The target is a bacterial cytidine deaminase.

Target sequence: MHNAAVVGPERAMRAAREAAGRAYAPYSGFRVGAALVTGDGALYSGCNVENASYGLSVCAERNAVGAMVLGGGDRRIEFVAVHSPRAAPCLPCGACRQVLREFGCRAVIVEEGGALRAYPFEEILPNAFGPEDL

Starting nanobody, numbered sequentially along its chain: QVQLVESGGGLVQAGGSLRLSCAASGLRFRLWAVGWFRQAPGKEREFVAAIESEGTTNYADSVKGRFTISRDNSKNTQYLQMNSLKPEDTAVYYCAAAASLRSGRASGVDYWGQGTQVTVSS

Modelled complex:
Amino acid sequence: MHNAAVVGPERAMRAAREAAGRAYAPYSGFRVGAALVTGDGALYSGCNVENASYGLSVCAERNAVGAMVLGGGDRRIEFVAVHSPRAAPCLPCGACRQVLREFGCRAVIVEEGGALRAYPFEEILPNAFGPEDL
Amino acid sequence: QVQLVESGGGLVQAGGSLRLSCAASGLRFRLWAVGWFRQAPGKEREFVAAIESEGTTNYADSVKGRFTISRDNSKNTQYLQMNSLKPEDTAVYYCAAAASLRSGRASGVDYWGQGTQVTVSS
Repeated sequence: MHNAAVVGPERAMRAAREAAGRAYAPYSGFRVGAALVTGDGALYSGCNVENASYGLSVCAERNAVGAMVLGGGDRRIEFVAVHSPRAAPCLPCGACRQVLREFGCRAVIVEEGGALRAYPFEEILPNAFGPEDL
Repeated sequence: QVQLVESGGGLVQAGGSLRLSCAASGLRFRLWAVGWFRQAPGKEREFVAAIESEGTTNYADSVKGRFTISRDNSKNTQYLQMNSLKPEDTAVYYCAAAASLRSGRASGVDYWGQGTQVTVSS
């Protein structure tokens, strides 16, 4: 992503689409890409990586979070764009919502009705367990 | 919790100026599309102005040349400078934020402020 001076929802969704194209989904064929943007504007992408033992599959959002943490910068998630060519809107699964919650994700951006829409994260995972509960 | 709080509305004579402000908490305005809509009594909310996340600005035809949208990322605030005000500019002005405001439709707004009244007397 060469044009990263300001990475807003539209550029993040473009990155999510590109990531979906790289997904490893031979068992389901359900490709998902995710691109999250941190509070300082950095972009991190991920795609799903399936396993024959489905419990070992890793979703696009978690892989994007892994890239963010490895990157060593800001870890506050401003938003995450999620894309699948087979589903619109494509919302995170429950496990991915908990992982995003850990880093303060403020919104999930999806494609809906041919346009981008942001879902405030509190609508996605209300009353979630978080680090403050430890 | 996202909060968008408008200020700067009031009563002004035709030909005058006002500057509206909208301060945000829970969103970093520099990363979102931000803008203004207005609603006159008995009418639908209509688009006024927006800055997209990458910096592109758009204005409704009825306000081009008179209104200027801007933002100050250090204060997490956007502004609408309204010059050469006319009685038809009388409306409640709403701060808006979204993934995109390119459609100019109220249905494309993801976050709304509570609104501030602007009244332009002749």

All structures and binding outcomes here are computational estimates, and none has been measured.

The starting nanobody is our first template. It receives phenylalanine in place of Leu31, tyrosine in place of Asn58 and proline in place of Ala99. Leu31, in CDR1, rests on the target's Val37, Gly39 and Glu78; Ala99, in CDR3, meets Pro9, Ile109 and Leu116; Asn58 has no steady partner. Gain, loss or neutral for binding?

Prediction: A large loss. Phe31 reaches the target's Phe79 but leaves Gly39, while the binder's Arg28 and Arg30 lose hydrogen bonds. Pro99 trades Ile109 for Ala118, and Tyr58 finds nothing. The ring may displace CDR1.

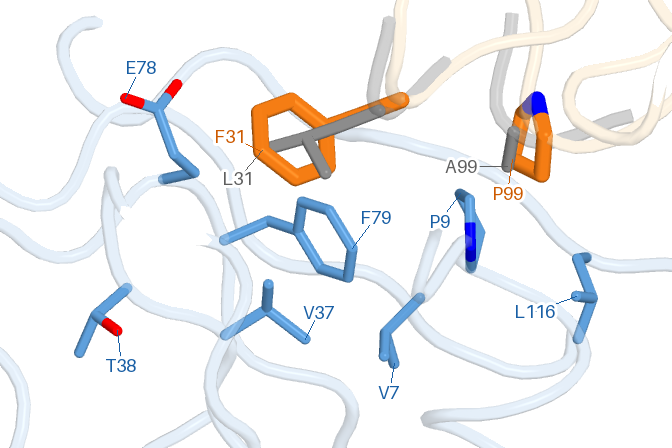
Phenylalanine at 31 and proline at 99 near target Val37, Phe79 and Pro9, with old side chains gray, new ones orange and target residues blue. Each close-up shows one of several predicted models, with close polar atoms joined by dashes; some don't hold up in repeat predictions, and the text doesn't count them.

Next come leucine in place of Arg30, which hydrogen-bonds to the target's Asp40 backbone, and alanine in place of Val34, which has no lasting contact. How well should this bind?

Prediction: Probably far less well. Leu30 settles against the target's Val6, but its side chain cannot hydrogen-bond. The binder's Arg28 and Trp32 also lose bonds to Glu78, suggesting that CDR1 loosens.

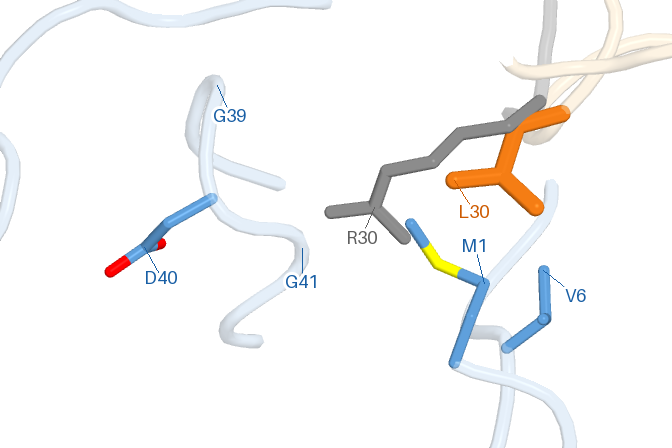
Leucine at 30 near target Val6 and Asp40.

Take arginine in place of Leu27, lysine in place of Arg28 and methionine in place of Tyr111. Leu27 grazes the target's Glu78 and Arg106, Arg28 hydrogen-bonds to Gly39 and Glu78, and Tyr111 lies against Pro120. Is this a gain-of-binding variant?

Prediction: No, it loses heavily. No reliable binding arrangement emerges. Charge near the target's Arg106 or removal of the ring at 111 might be responsible.

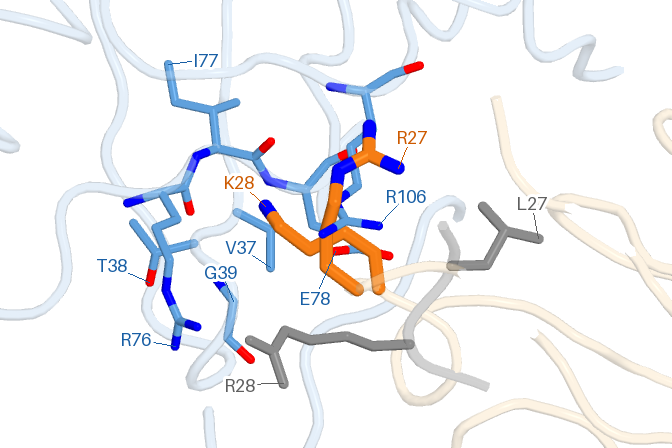
Arginine at 27 and lysine at 28, overlaid on the template's pose near target Glu78 and Arg106.

What happens to affinity with valine in place of Leu31, beside the target's Val37, and leucine in place of Tyr111, beside Pro120?

Prediction: It falls sharply. The complex is too uncertain to read. Both edits shrink a packing side chain, which could weaken two sites at once.

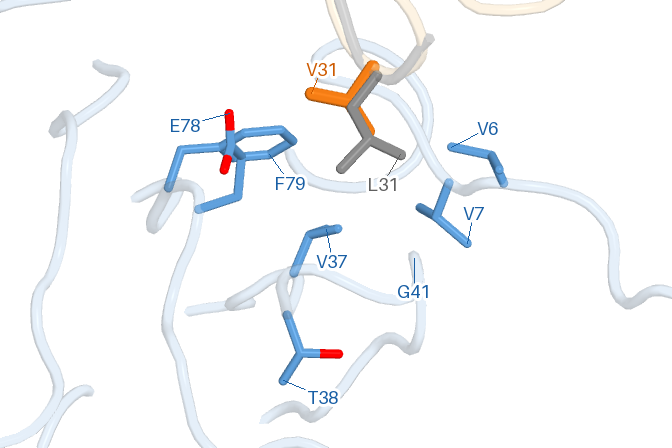
Valine at 31 near target Val37 and Phe79.

Consider tyrosine in place of Arg28, asparagine in place of Arg30 and leucine in place of Ala99. The arginines bond to the target's Gly39–Asp40 loop, and the alanine touches Pro9, Ile109 and Leu116. Gain, loss or neutral?

Prediction: A heavy loss. The binder has no dependable placement, so contacts cannot tell us which edit hurts.

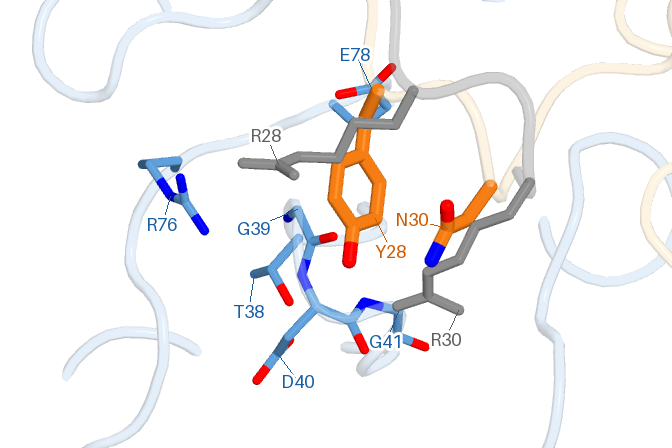
Tyrosine at 28 and asparagine at 30, overlaid on the template's pose near target Gly39 and Asp40.

This trial puts isoleucine in place of Arg30, partner of the target's Asp40, and aspartate in place of Ser100, which hydrogen-bonds to Glu10. How well will it bind?

Prediction: Probably much more weakly. No convincing pose appears. Isoleucine cannot supply arginine's hydrogen bond, and aspartate may repel the target's Glu10.

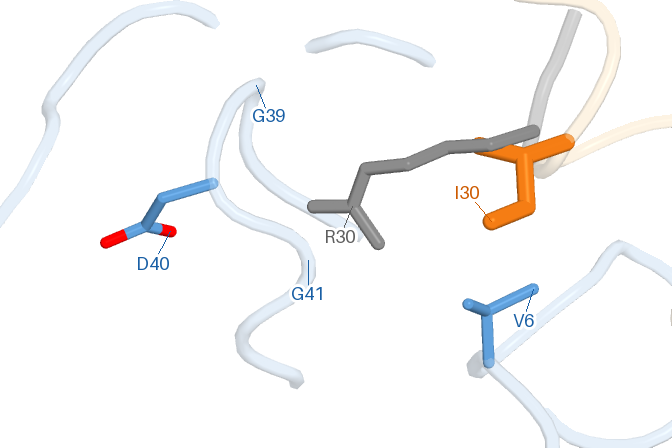
Isoleucine at 30 near target Val6 and Asp40.

Now try glutamate in place of Leu31, which rests on the target's Val37, and phenylalanine in place of Asp110, which touches Arg117 and bonds to the Ala118 backbone. Does binding gain?

Prediction: No, it loses greatly. The nanobody docks differently, with Glu31 forming a salt bridge to the target's Arg11 and Phe110 lying on Phe79 and Ala107. Burying charge in leucine's largely nonpolar site is probably costly, and the new salt bridge does not rescue the design.

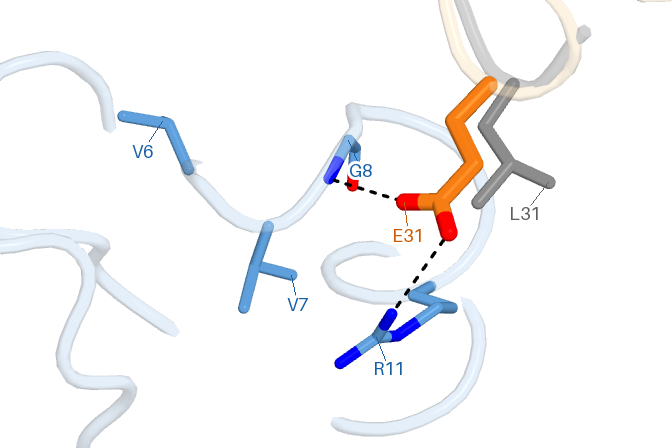
Glutamate at 31 near target Gly8 and Arg11, with the old binder overlaid on the new pose.

Gly26 bonds through its backbone to the target's Arg106, and Arg102 forms a salt bridge with Glu10. What do leucine in place of Gly26 and isoleucine in place of Arg102 do to affinity?

Prediction: They lower it steeply. No trustworthy complex forms. Leucine may restrict a backbone shape that glycine allows, though the two edits cannot be separated.

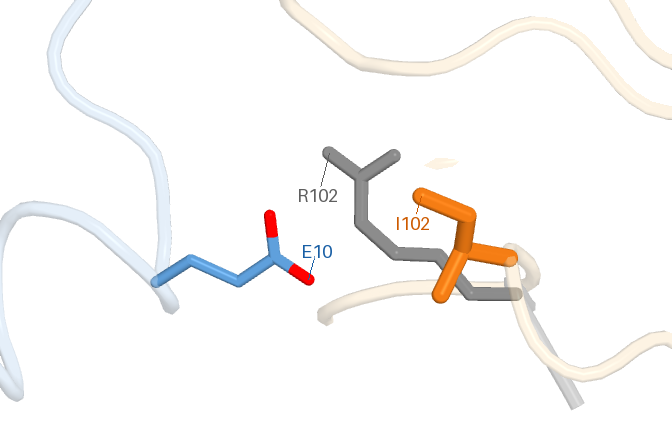
Isoleucine at 102, overlaid on the template's pose near target Glu10.

Suppose we have threonine in place of Arg28, serine in place of Arg102 and threonine in place of Asp110. Arg28 bonds to the target's Gly39 and Glu78 while sitting near Arg76; Arg102 pairs with Glu10; Asp110 bonds to Ala118. Gain, loss or neutral?

Prediction: A gain, and all three edits enter the template. Thr28 keeps bonds to Gly39 and Glu78 and adds one to Arg76, plausibly replacing repulsion with attraction. Thr110 retains the Ala118 bond and reaches Pro120. The binder's Leu27 now packs against Arg106, and Leu31 adds Gly41 and Phe79. Ser102 has no steady partner, so the Glu10 salt bridge appears dispensable. No edit can claim sole credit.

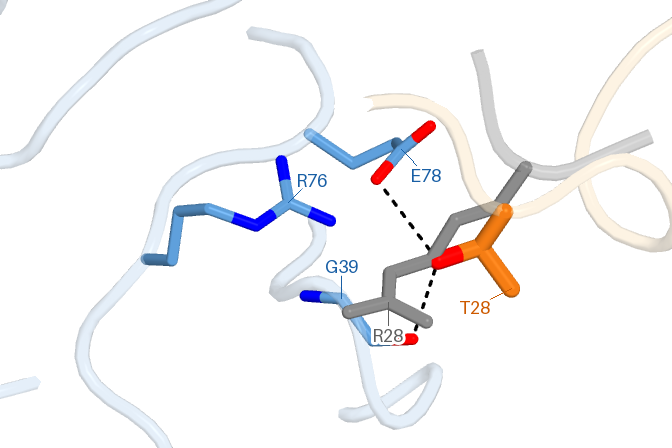
Threonine at 28 with target Gly39, Arg76 and Glu78.

The new template receives tyrosine in place of Arg30, phenylalanine in place of Leu31 and arginine in place of Gly104. Arg30 holds the target's Asp40, Leu31 nestles among Val37, Gly39, Gly41, Glu78 and Phe79, and Gly104 makes no steady contact. How well does it bind?

Prediction: Probably far worse. Tyr30 meets Val6, Phe31 again misses Gly39, and Arg104 stays unpartnered. Thr28 loses its bonds to Gly39 and Arg76, suggesting that the rings unseat CDR1.

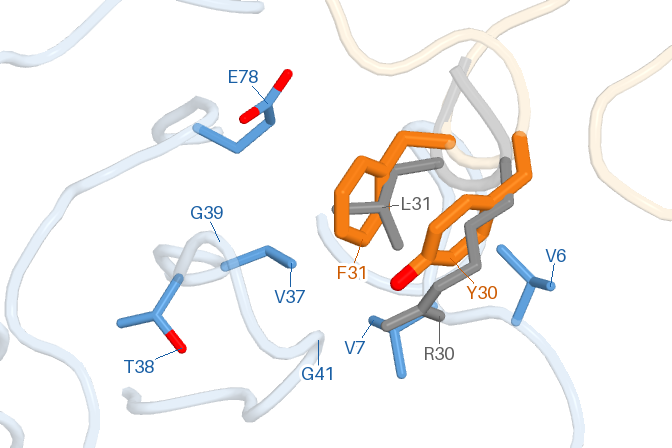
Tyrosine at 30 and phenylalanine at 31 near target Val6 and Val37.

Take serine in place of Leu27, proline in place of Arg30 and isoleucine in place of Leu31. The originals contact the target's Arg106, Asp40 and Val37–Phe79 patch, respectively. Should we expect a gain?

Prediction: No, a severe loss. The pose shifts: Ser27 loses contact, Pro30 only brushes Val6, and Ile31 keeps just Phe79. Thr28 sheds hydrogen bonds too. Proline's rigidity and isoleucine's branching near the backbone may distort the loop.

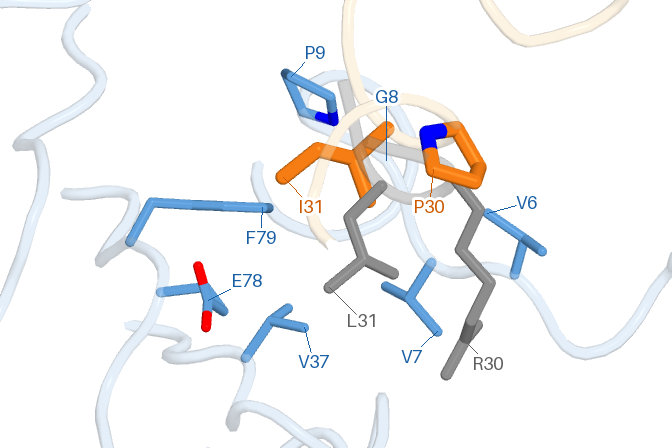
Proline at 30 and isoleucine at 31 near target Val6 and Phe79.

What happens to affinity with valine in place of Leu27, which leans on the target's Arg106, and glycine in place of Ser53, a CDR2 residue skimming Val6, Gly8 and Pro9?

Prediction: It drops. Val27 merely grazes Glu78, Gly53 grazes Val6, and Thr28 loses its Gly39 bond. Valine may lack the reach to brace CDR1 against Arg106.

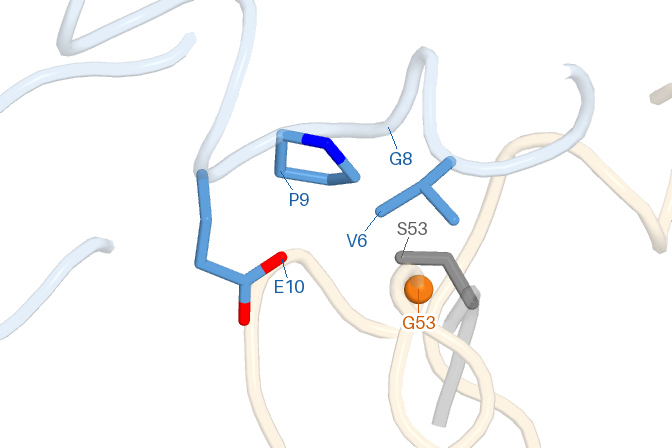
Glycine at 53 near target Val6, Gly8 and Pro9.

Here we have valine in place of Leu31, from the target's Val37–Phe79 patch, and leucine in place of Ser107, which lightly touches Arg117. Gain, loss or neutral?

Prediction: A loss. Val31 touches Val6, Glu78 and Phe79 but gives up Val37, Gly39 and Gly41, and Thr28 again releases Gly39. Leu107 remains marginal, so poorer filling at 31 is the likelier cause.

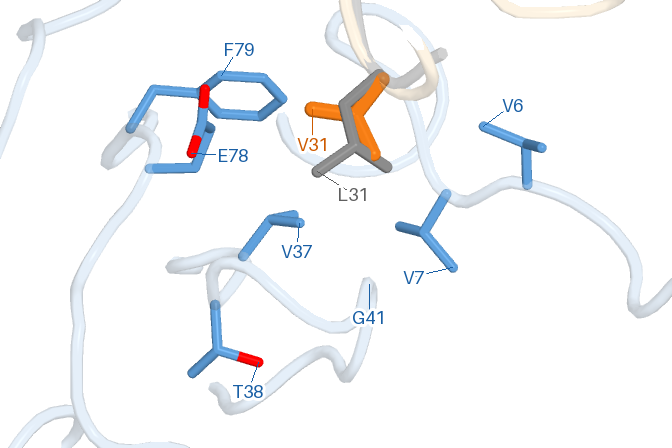
Valine at 31 near target Val6, Glu78 and Phe79.

Consider asparagine in place of Leu27, arginine in place of Ser53 and arginine in place of Ser107. Leu27 packs against the target's Arg106, while the serines skim Val6–Pro9 and Arg117. How well should this bind?

Prediction: Probably much less well. Its placement is unresolved. Lost packing at 27, crowding at 53 or repulsion from the target's Arg117 could each contribute.

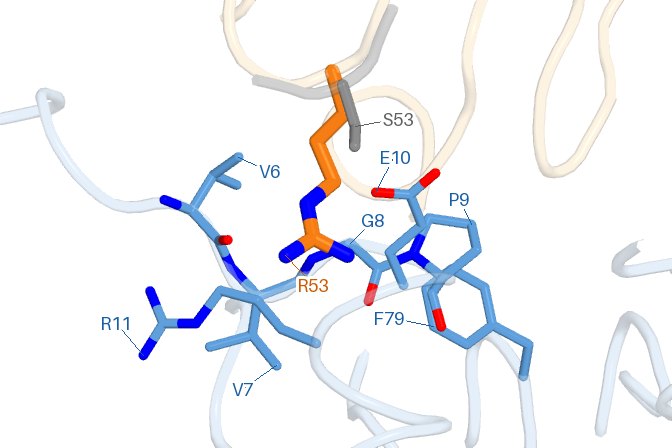
Arginine at 53, overlaid on the template's pose near target Val6, Pro9 and Glu10.

Does binding gain with glutamate in place of Arg30, which bonds to the target's Asp40, and lysine in place of Ser53, which skims Val6–Pro9?

Prediction: No, it loses badly. No credible arrangement is found. Glutamate's side chain cannot donate arginine's hydrogen bond and may repel Asp40, while lysine may be too long.

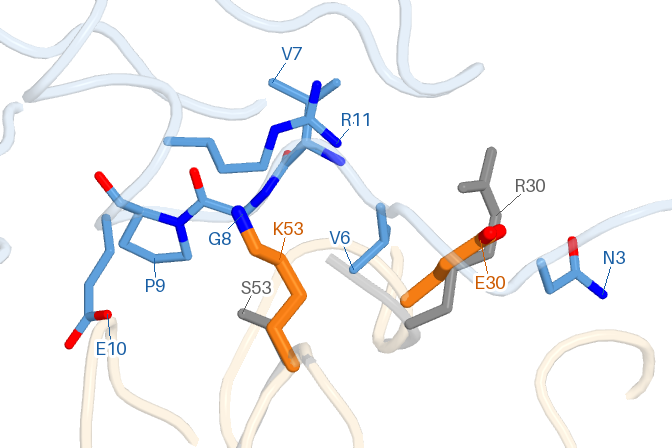
Glutamate at 30 and lysine at 53, overlaid on the template's pose near target Val6 and Glu10.

Try asparagine in place of Ser107, which brushes the target's Arg117, and phenylalanine in place of Tyr111, which rests on Pro120 and now bonds to the Arg106 backbone. What does this do to affinity?

Prediction: It raises it, and both edits are kept. Asn107 still only brushes Arg117, and Phe111 stays on Pro120 without the hydrogen bond. The ring seems to matter more than the hydroxyl, but the contacts do not explain the improvement.

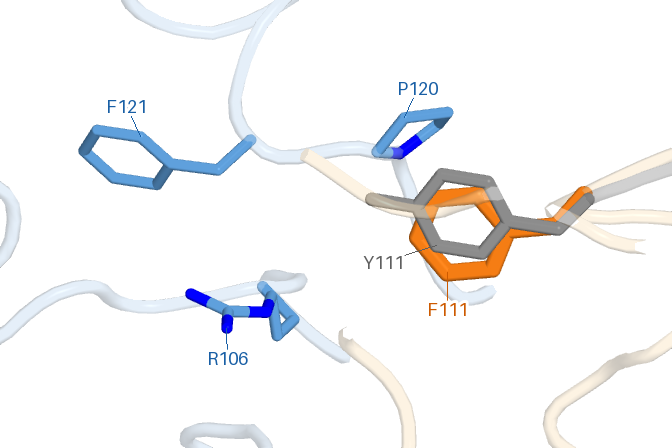
Phenylalanine at 111 near target Arg106 and Pro120.

This design is the best overall. With Thr28, Ser102, Asn107, Thr110 and Phe111, it has a confidently modelled interface and is predicted to bind far better than the start.

Final sequence: QVQLVESGGGLVQAGGSLRLSCAASGLTFRLWAVGWFRQAPGKEREFVAAIESEGTTNYADSVKGRFTISRDNSKNTQYLQMNSLKPEDTAVYYCAAAASLSSGRANGVTFWGQGTQVTVSS

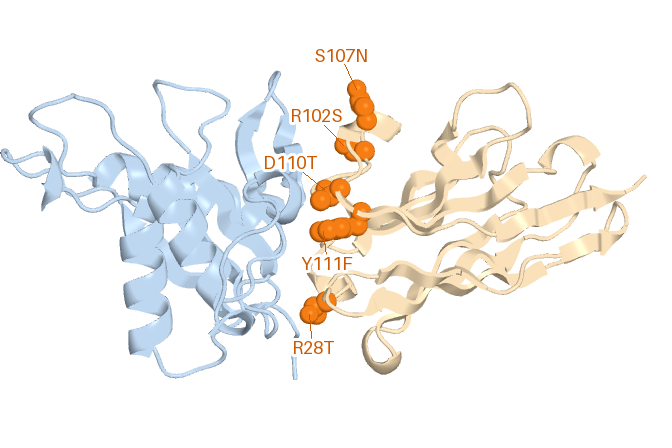
The final complex, with the target pale blue, the binder pale orange and changed side chains as orange spheres.

What does this target want? The predictions favor a closely fitted CDR1: Gly26 and Leu27 against the target's Arg106, a small hydrogen-bonding threonine at 28 among Gly39, Arg76 and Glu78, and Arg30 bonding to the Asp40 backbone. Leu31 fills the Val37–Phe79 patch, while Trp32, never edited, bonds to Glu78 and covers Phe79, Ala107 and Ala118.

In CDR3, they favor a small Ala99 against the target's Pro9, threonine at 110 along Ala118–Pro120, and an aromatic ring at 111 on Pro120. A salt bridge to Glu10 looks optional.

They disfavor replacing the binder's Leu27, Arg30 or Leu31, putting long positive side chains at 53, and removing the ring at 111. Every variant with such an edit has weaker predicted binding, although each also carries other edits.